Designing a minibinder against ribosomal RNA large subunit methyltransferase H

The starting design is a 63-residue helical minibinder that rests its first two helices against the target, ribosomal RNA large subunit methyltransferase H from Sulfobacillus. Every structure and outcome here is computed, and none has been measured.

Target sequence: MAQHWRLLTVGRPKDRAISQMIDEYRMRLGSWQPLDWVVAPEIGYKNGQESETLEREAKAISKHLDPTDFVILLDIDGQQVTSEFLSRQLARYQEQSLAVVFVIGGSLGVASRIRERANWRWSLSSLTLPHALAQLITVEQIYRAFSIIHHHPYHKA

Starting design: MTEKEREEAEFVRLLERVEDNPSNMTPEQRKEFVRLLRRWVDEQSEESWRAAAEFMKKWLASQ

Here is the predicted structure of the unmutated complex.
Amino acid sequence: MAQHWRLLTVGRPKDRAISQMIDEYRMRLGSWQPLDWVVAPEIGYKNGQESETLEREAKAISKHLDPTDFVILLDIDGQQVTSEFLSRQLARYQEQSLAVVFVIGGSLGVASRIRERANWRWSLSSLTLPHALAQLITVEQIYRAFSIIHHHPYHKA
Amino acid sequence: MTEKEREEAEFVRLLERVEDNPSNMTPEQRKEFVRLLRRWVDEQSEESWRAAAEFMKKWLASQ
């Protein structure tokens, strides 16, 4: 189990309690699949500068991506899945020794080249989640998927 | 705007208001909040997000 997966986010939650919950799930997950939290700078934007902001964020995201990484982009237009489906996919990726990176963009989403780079686009909901909650729920769903893989009673709850 | 779209917009606004201040939740309230959000994401059903909305409305009213 030398391969670390990464949670790559543009920015992090302002509220310390949300960040602490994310870290708690990451710590619990570590015995099954280490997940490092990598934070790219969140760039403030002004009216009429959305494209420049998205491109700067894309450059920051890309600096953390290796061409061989398996990129899962959190994207409202992506595929919605069940916890069981996610568990089967993540188990397969782990078996294949893939270097998985979950990418969560900023408030503007991501530049199109990041969507094009993604190997898979995963949607949590058809509704737009606030940025910090999207990060929290993503890591909870990853932990839940691994609890299914390892038959841990967490998923039954 | 349809009634469904209006309700969804209200739900998102509730999420945003709660996101600003979850430090004021007790550990037990945070666990219930996460459980309700998880259920909503898993089920993607009107019943599940209404349950989450009701929790958020009650908590916000108590602030």
């Amino acid at each position: 189990m030398a391969q670390h997966w990464r949670l790559l986010t543009v920015g992090r939650p302002k509220d310390r309690a949300i960040s602490q919950m994310i870290d708690e799930y990451r710590m619990r997950l570590g015995s099954w699949q280490p997940l490092d939290w990598v934070v790219a700078p969140e760039i403030g934007y002004k009216n009429g500068q959305e494209s420049e902001t998205l491109e700067r964020e894309a450059k920051a995201i890309s600096k953390h991506l290796d061409p061989t990484d398996f990129v899962i982009l959190l994207d409202i237009d992506g595929q919605q899945v069940t916890s069981e489906f996610l568990s089967r996919q993540l188990a397969r990726y782990q078996e294949q020794s893939l270097a998985v990176v979950f990418v969560i963009g900023g408030s503007l989403g991501v530049a199109s080249r990041i969507r094009e780079r993604a190997n898979w686009r995963w949607s949590l909901s058809s509704l737009t989640l606030p940025h910090a909650l999207a990060q929290l729920i993503t890591v909870e769903q990853i932990y839940r998927a691994f609890s299914i893989i390892h038959h841990h009673p967490y998923h039954k709850a | 705007m349809t009634e469904k779209e209006r309700e969804e917009a209200e739900f998102v606004r509730l999420l945003e208001r709660v996101e600003d201040n979850p430090s004021n939740m007790t550990p037990e309230q945070r666990k219930e909040f996460v459980r309700l959000l998880r259920r909503w994401v898993d089920e993607q059903s009107e019943e599940s997000w209404r349950a989450a909305a009701e929790f958020m409305k009650k908590w916000l009213a108590s602030q």

On binder helix 1, E8 and F11 lie against target L127, while L15, E16 and E19 gather around target P130. On helix 2, F33, L37 and V41 cover the target's hydrophobic L133 and I137. Each variant mutates the baseline, meaning the best binder so far.

1. Problem: What happens with E to A at position 8 and S to R at position 23? Solution: Computed binding goes down sharply. Binder E8 originally touches target L127, and binder S23 hydrogen-bonds to target D15. The variant cannot be placed reliably, so neither mutation can be singled out.

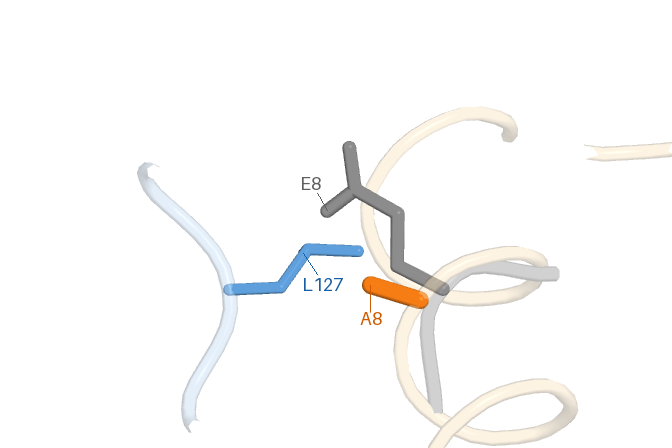
E to A at position 8 near target L127, overlaid on the baseline pose, with the old side chain gray, the new one orange and the target blue. Here and below, any dashes link polar atoms that lie close in one sampled model; the discussion ignores those that don't recur across predictions.

2. Problem: What follows from E to M at position 8, V to M at 12, E to K at 19 and R to Q at 38? Solution: The variant scores far below the baseline and has no dependable pose. Binder E19 had hydrogen-bonded to the backbone of target A132. Lysine's side chain cannot accept such a bond, which may contribute.

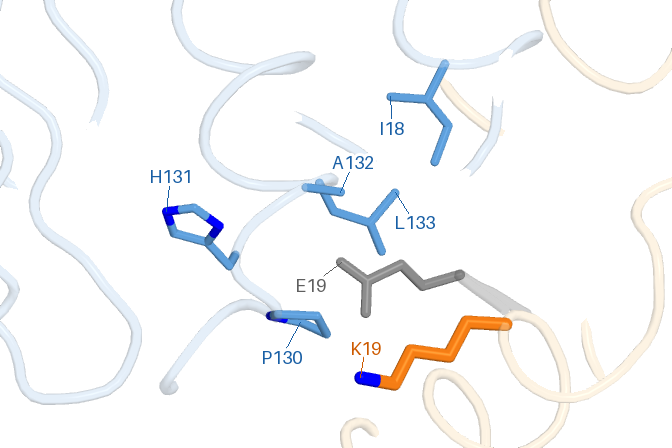
E to K at position 19, overlaid on the baseline pose near target P130, A132 and L133.

3. Problem: How do E to Y at position 16, R to L at 30, F to Y at 33 and Q to A at 44 fare? Solution: The modelled interaction gets much weaker. Binder F33 had rested on target L133, where an added hydroxyl could be unwelcome, but the new pose is too uncertain to tell.

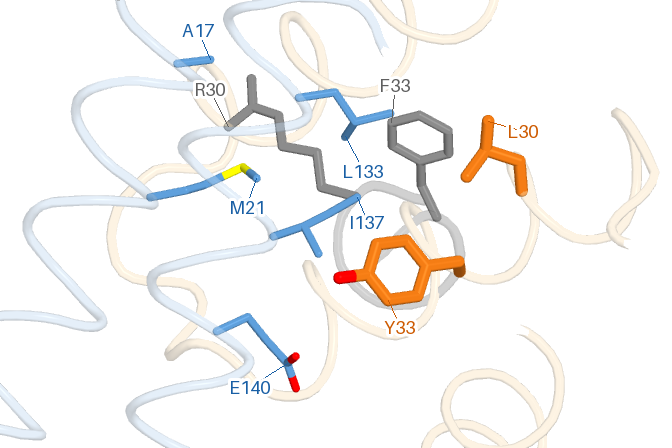
F to Y at position 33 and R to L at 30, with target M21, L133 and I137.

4. Problem: What do R to V at position 30 and D to T at 42 do? Solution: They are predicted to diminish binding. In the baseline, R30 reaches target M21 and D42 hydrogen-bonds to target S83. Both replacements branch near the backbone and may suit helix 2 poorly, though no reliable pose supports this.

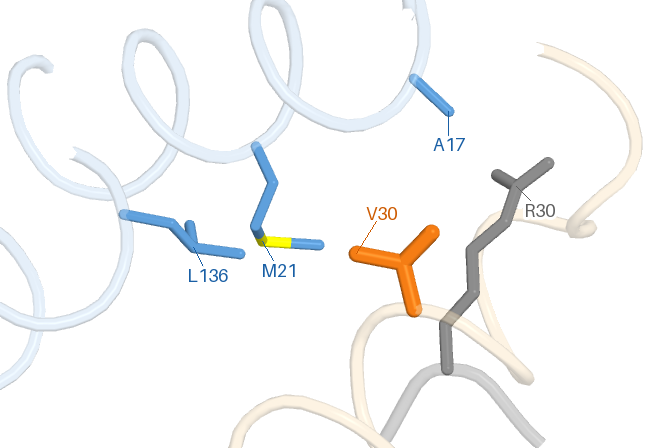
R to V at position 30, with target A17, M21 and L136.

5. Problem: What about F to V at position 33 and Q to H at 44? Solution: The pair is computed to be strongly unfavorable, leaving the binder's placement uncertain. Binder Q44, in a loop, only grazed the target, so losing the ring against target L133 seems the likelier cause.

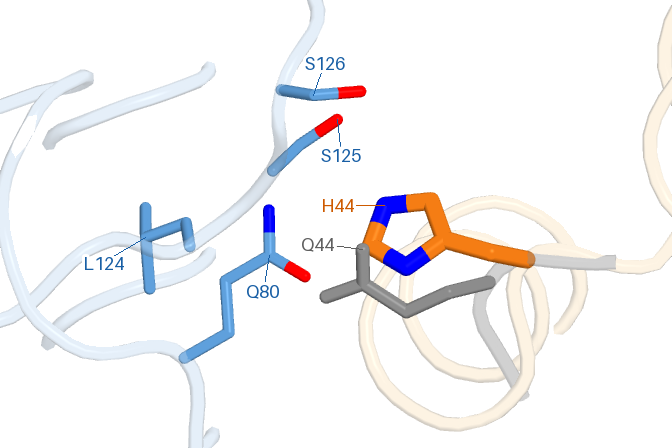
Q to H at position 44, overlaid on the baseline pose near target Q80, L124 and S125.

6. Problem: What comes of R to S at position 38 and D to N at 42? Solution: Computed binding goes up sharply, and this variant becomes the baseline. Binder R38 held a positive charge beside target R144, whereas serine hydrogen-bonds to target E140, Q141 and R144. Binder N42 keeps the bond to target S83 and adds target Q141, which binder V41 now touches too. Relief of repulsion and better polar pairing plausibly share the credit.

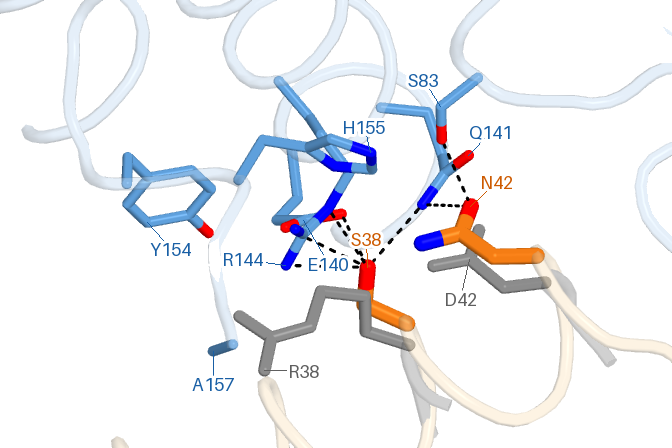
R to S at position 38 and D to N at 42, with target S83, E140, Q141 and R144.

7. Problem: How do E to F at position 8, L to T at 15, P to A at 22 and N to H at 42 compare? Solution: They score below the baseline. The helix 1 replacements keep their target neighbors, but binder H42 trades hydrogen bonds to target S83 and Q141 for contact with target R144. Smaller, more polar threonine may also cover target P130 and L133 less well.

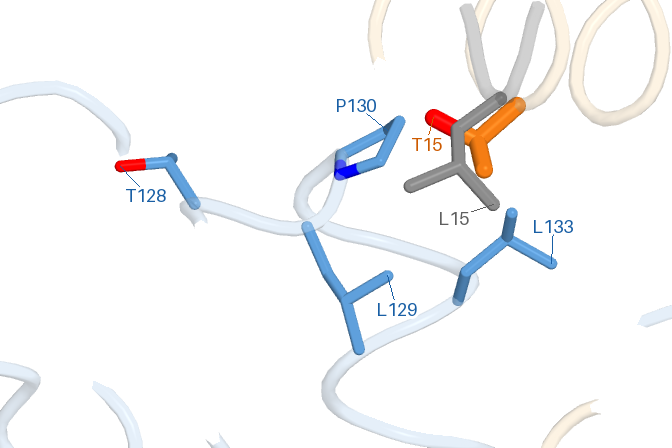
L to T at position 15, with target P130 and L133.

8. Problem: What results from V to Y at position 12, E to V at 19, S to E at 38 and N to E at 42? Solution: Predicted binding falls steeply, and no trustworthy pose emerges. Valine cannot reproduce binder E19's hydrogen bonds to the backbone of target A132 and L133, and binder E38 may repel target E140.

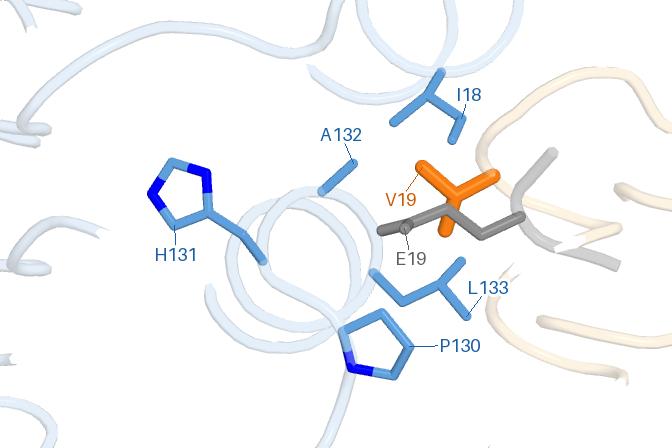
E to V at position 19, overlaid on the baseline pose near target A132 and L133.

9. Problem: What is the effect of E to D at position 8, E to R at 19, R to H at 30 and W to L at 49? Solution: The modelled interaction becomes far weaker, with its geometry unresolved. Losing binder E19's hydrogen bonds is again a suspect. Binder W49, on helix 3, had no lasting target contact, so any effect there is probably indirect.

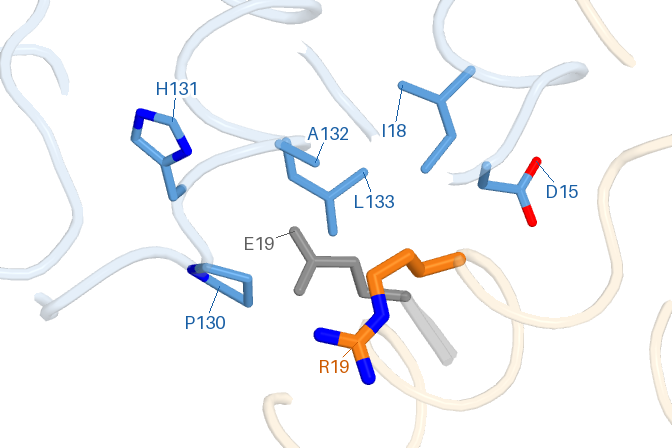
E to R at position 19, with target P130, A132 and L133.

10. Problem: Where do S to Y at position 38 and Q to S at 44 lead? Solution: The variant scores far below the baseline and cannot be positioned with confidence. Tyrosine may be too bulky beside target E140, Q141 and R144, while serine may not reach target Q80 as binder Q44 does.

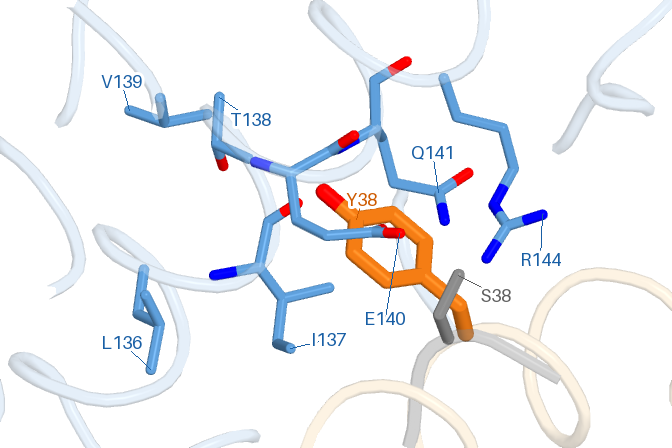
S to Y at position 38, overlaid on the baseline pose near target E140, Q141 and R144.

11. Problem: What happens with E to D at position 8, E to R at 19, R to S at 30 and V to H at 41? Solution: Computed binding drops greatly. The binder relocates, with D8 hydrogen-bonding to target Q96, S30 touching target P67 and H41 lying among target F70, Y93 and W120. This suggests that the mutations undermine the original site.

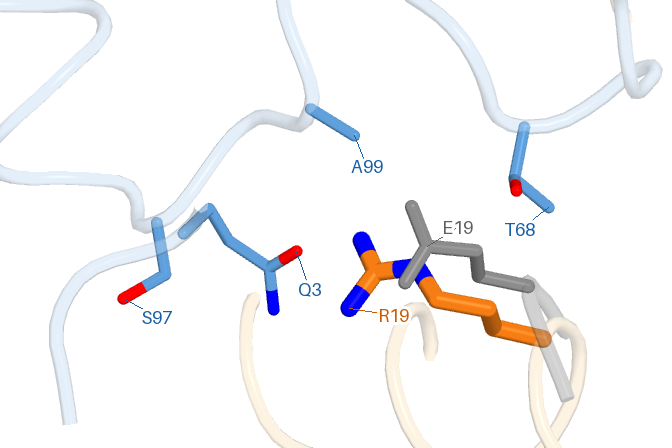
E to R at position 19, with the binders superimposed near target Q3, T68, S97 and A99.

12. Problem: How do P to F at position 22, S to A at 38, W to F at 40 and A to T at 53 fare? Solution: The modelled interaction gets much stronger, and all four mutations enter the baseline. Proline touched target D15 and I18, whereas phenylalanine spreads across target A17, I18, M21, L133 and L136. Covering this hydrophobic patch probably drives the gain, although no variant isolates it. Binder A38 gives up serine's hydrogen bonds, F40 makes only glancing contact, and T53 has no consistent target partner.

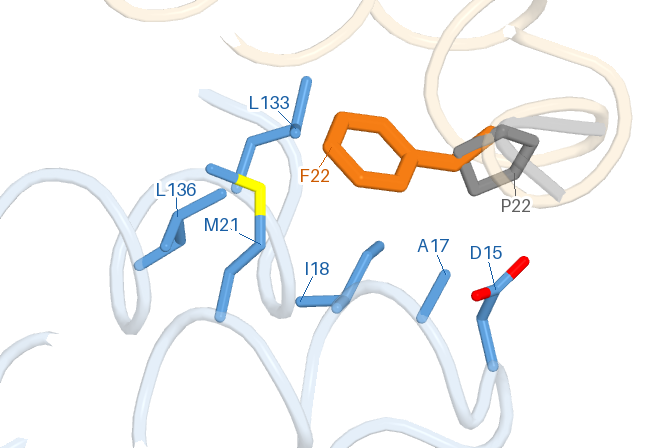
P to F at position 22, with target A17, I18, M21, L133 and L136.

13. Problem: What do S to H at position 23 and N to K at 42 do? Solution: Computed binding stays about level, and the baseline stands. Binder H23 preserves the hydrogen bonding to target D15. Binder K42 loses target S83 and Q141 and approaches the like-charged target R144, perhaps offset by a new bond to the backbone of target A157.

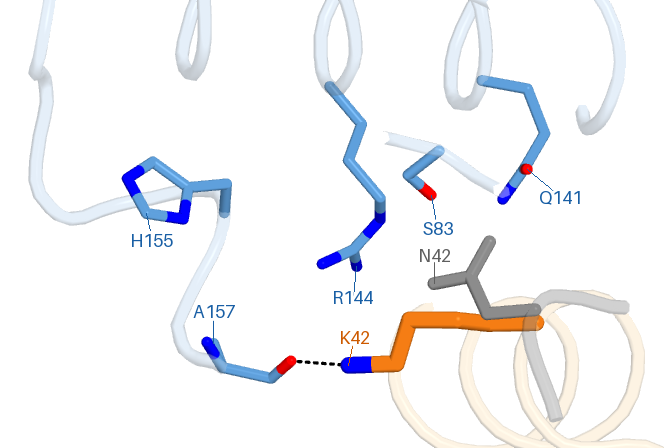
N to K at position 42, with target S83, Q141, R144 and A157.

14. Problem: What follows from F to M at position 22, A to V at 38, V to N at 41 and N to E at 42? Solution: The set is computed to be unfavorable. Binder M22 reaches only I18 within the target's hydrophobic patch, and binder N41 loses valine's close fit against target L124 and Q141. A salt bridge from binder E42 to target R144 apparently cannot compensate.

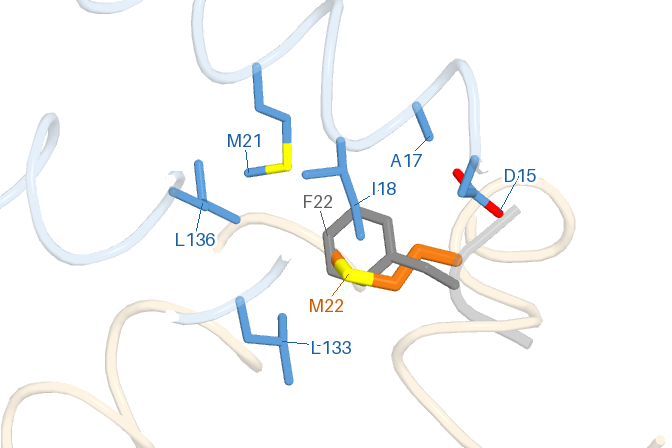
F to M at position 22, with target D15, I18, M21 and L133.

15. Problem: What about L to M at position 15, F to A at 22, R to E at 30 and A to I at 38? Solution: These are predicted to diminish binding greatly. Binder A22 leaves the hydrophobic patch, binder E30 brings negative charge near target D15, and binder E19 loses its hold on target A132. Each could contribute.

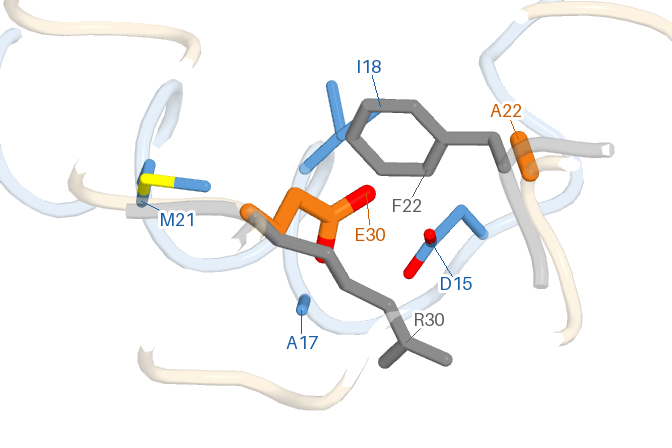
F to A at position 22 and R to E at 30, with the binders superimposed near target D15, I18 and M21.

16. Problem: What comes of N to K at position 24 and F to W at 40? Solution: The variant scores about even with the baseline, which is retained. Binder position 24 makes no persistent target contact either way. Tryptophan regains contact with target S125, L127 and L129, but that extra packing seems to matter little.

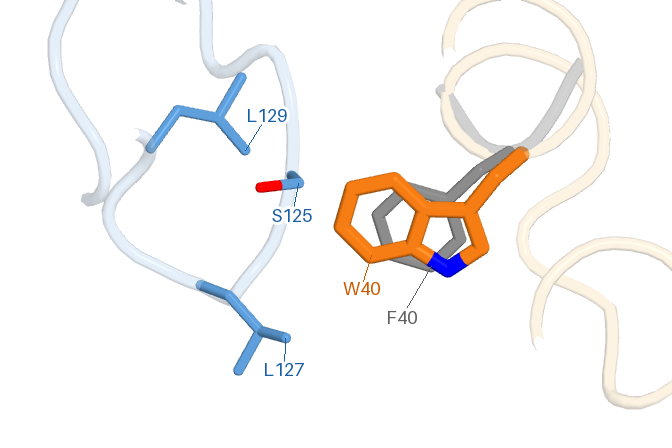
F to W at position 40, with target S125, L127 and L129.

The best design is variant 12, which scores far above the start and has a confidently predicted interface. It carries P to F at position 22, R to A at 38, W to F at 40, D to N at 42 and A to T at 53.

Final design: MTEKEREEAEFVRLLERVEDNFSNMTPEQRKEFVRLLARFVNEQSEESWRAATEFMKKWLASQ

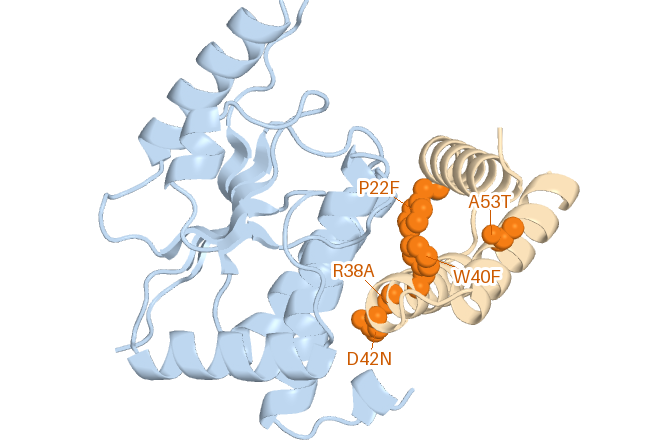
The final complex, with the target pale blue, the binder pale orange and side chains that differ from the start as orange spheres.

Because the mutations come in groups, the target's preferences are inferences. The predictions favor a large hydrophobic ring at binder position 22, covering target I18, M21, L133 and L136, and glutamate at binder position 19, bonding to the backbone of target A132 and L133. Binder F11, L15, F33, V34, L37 and V41 supply the surrounding nonpolar surface.

At binder position 38 they favor a small residue, serine or alanine, over bulk or charge beside target E140 and R144. Asparagine at position 42 pairs well with target S83 and Q141, although lysine there is tolerated alongside histidine at 23. Position 40 appears to accept either phenylalanine or tryptophan. The predictions disfavor shrinking binder F22, making L15 or V41 polar, and every tested combination that replaces E8, E19, R30 or F33.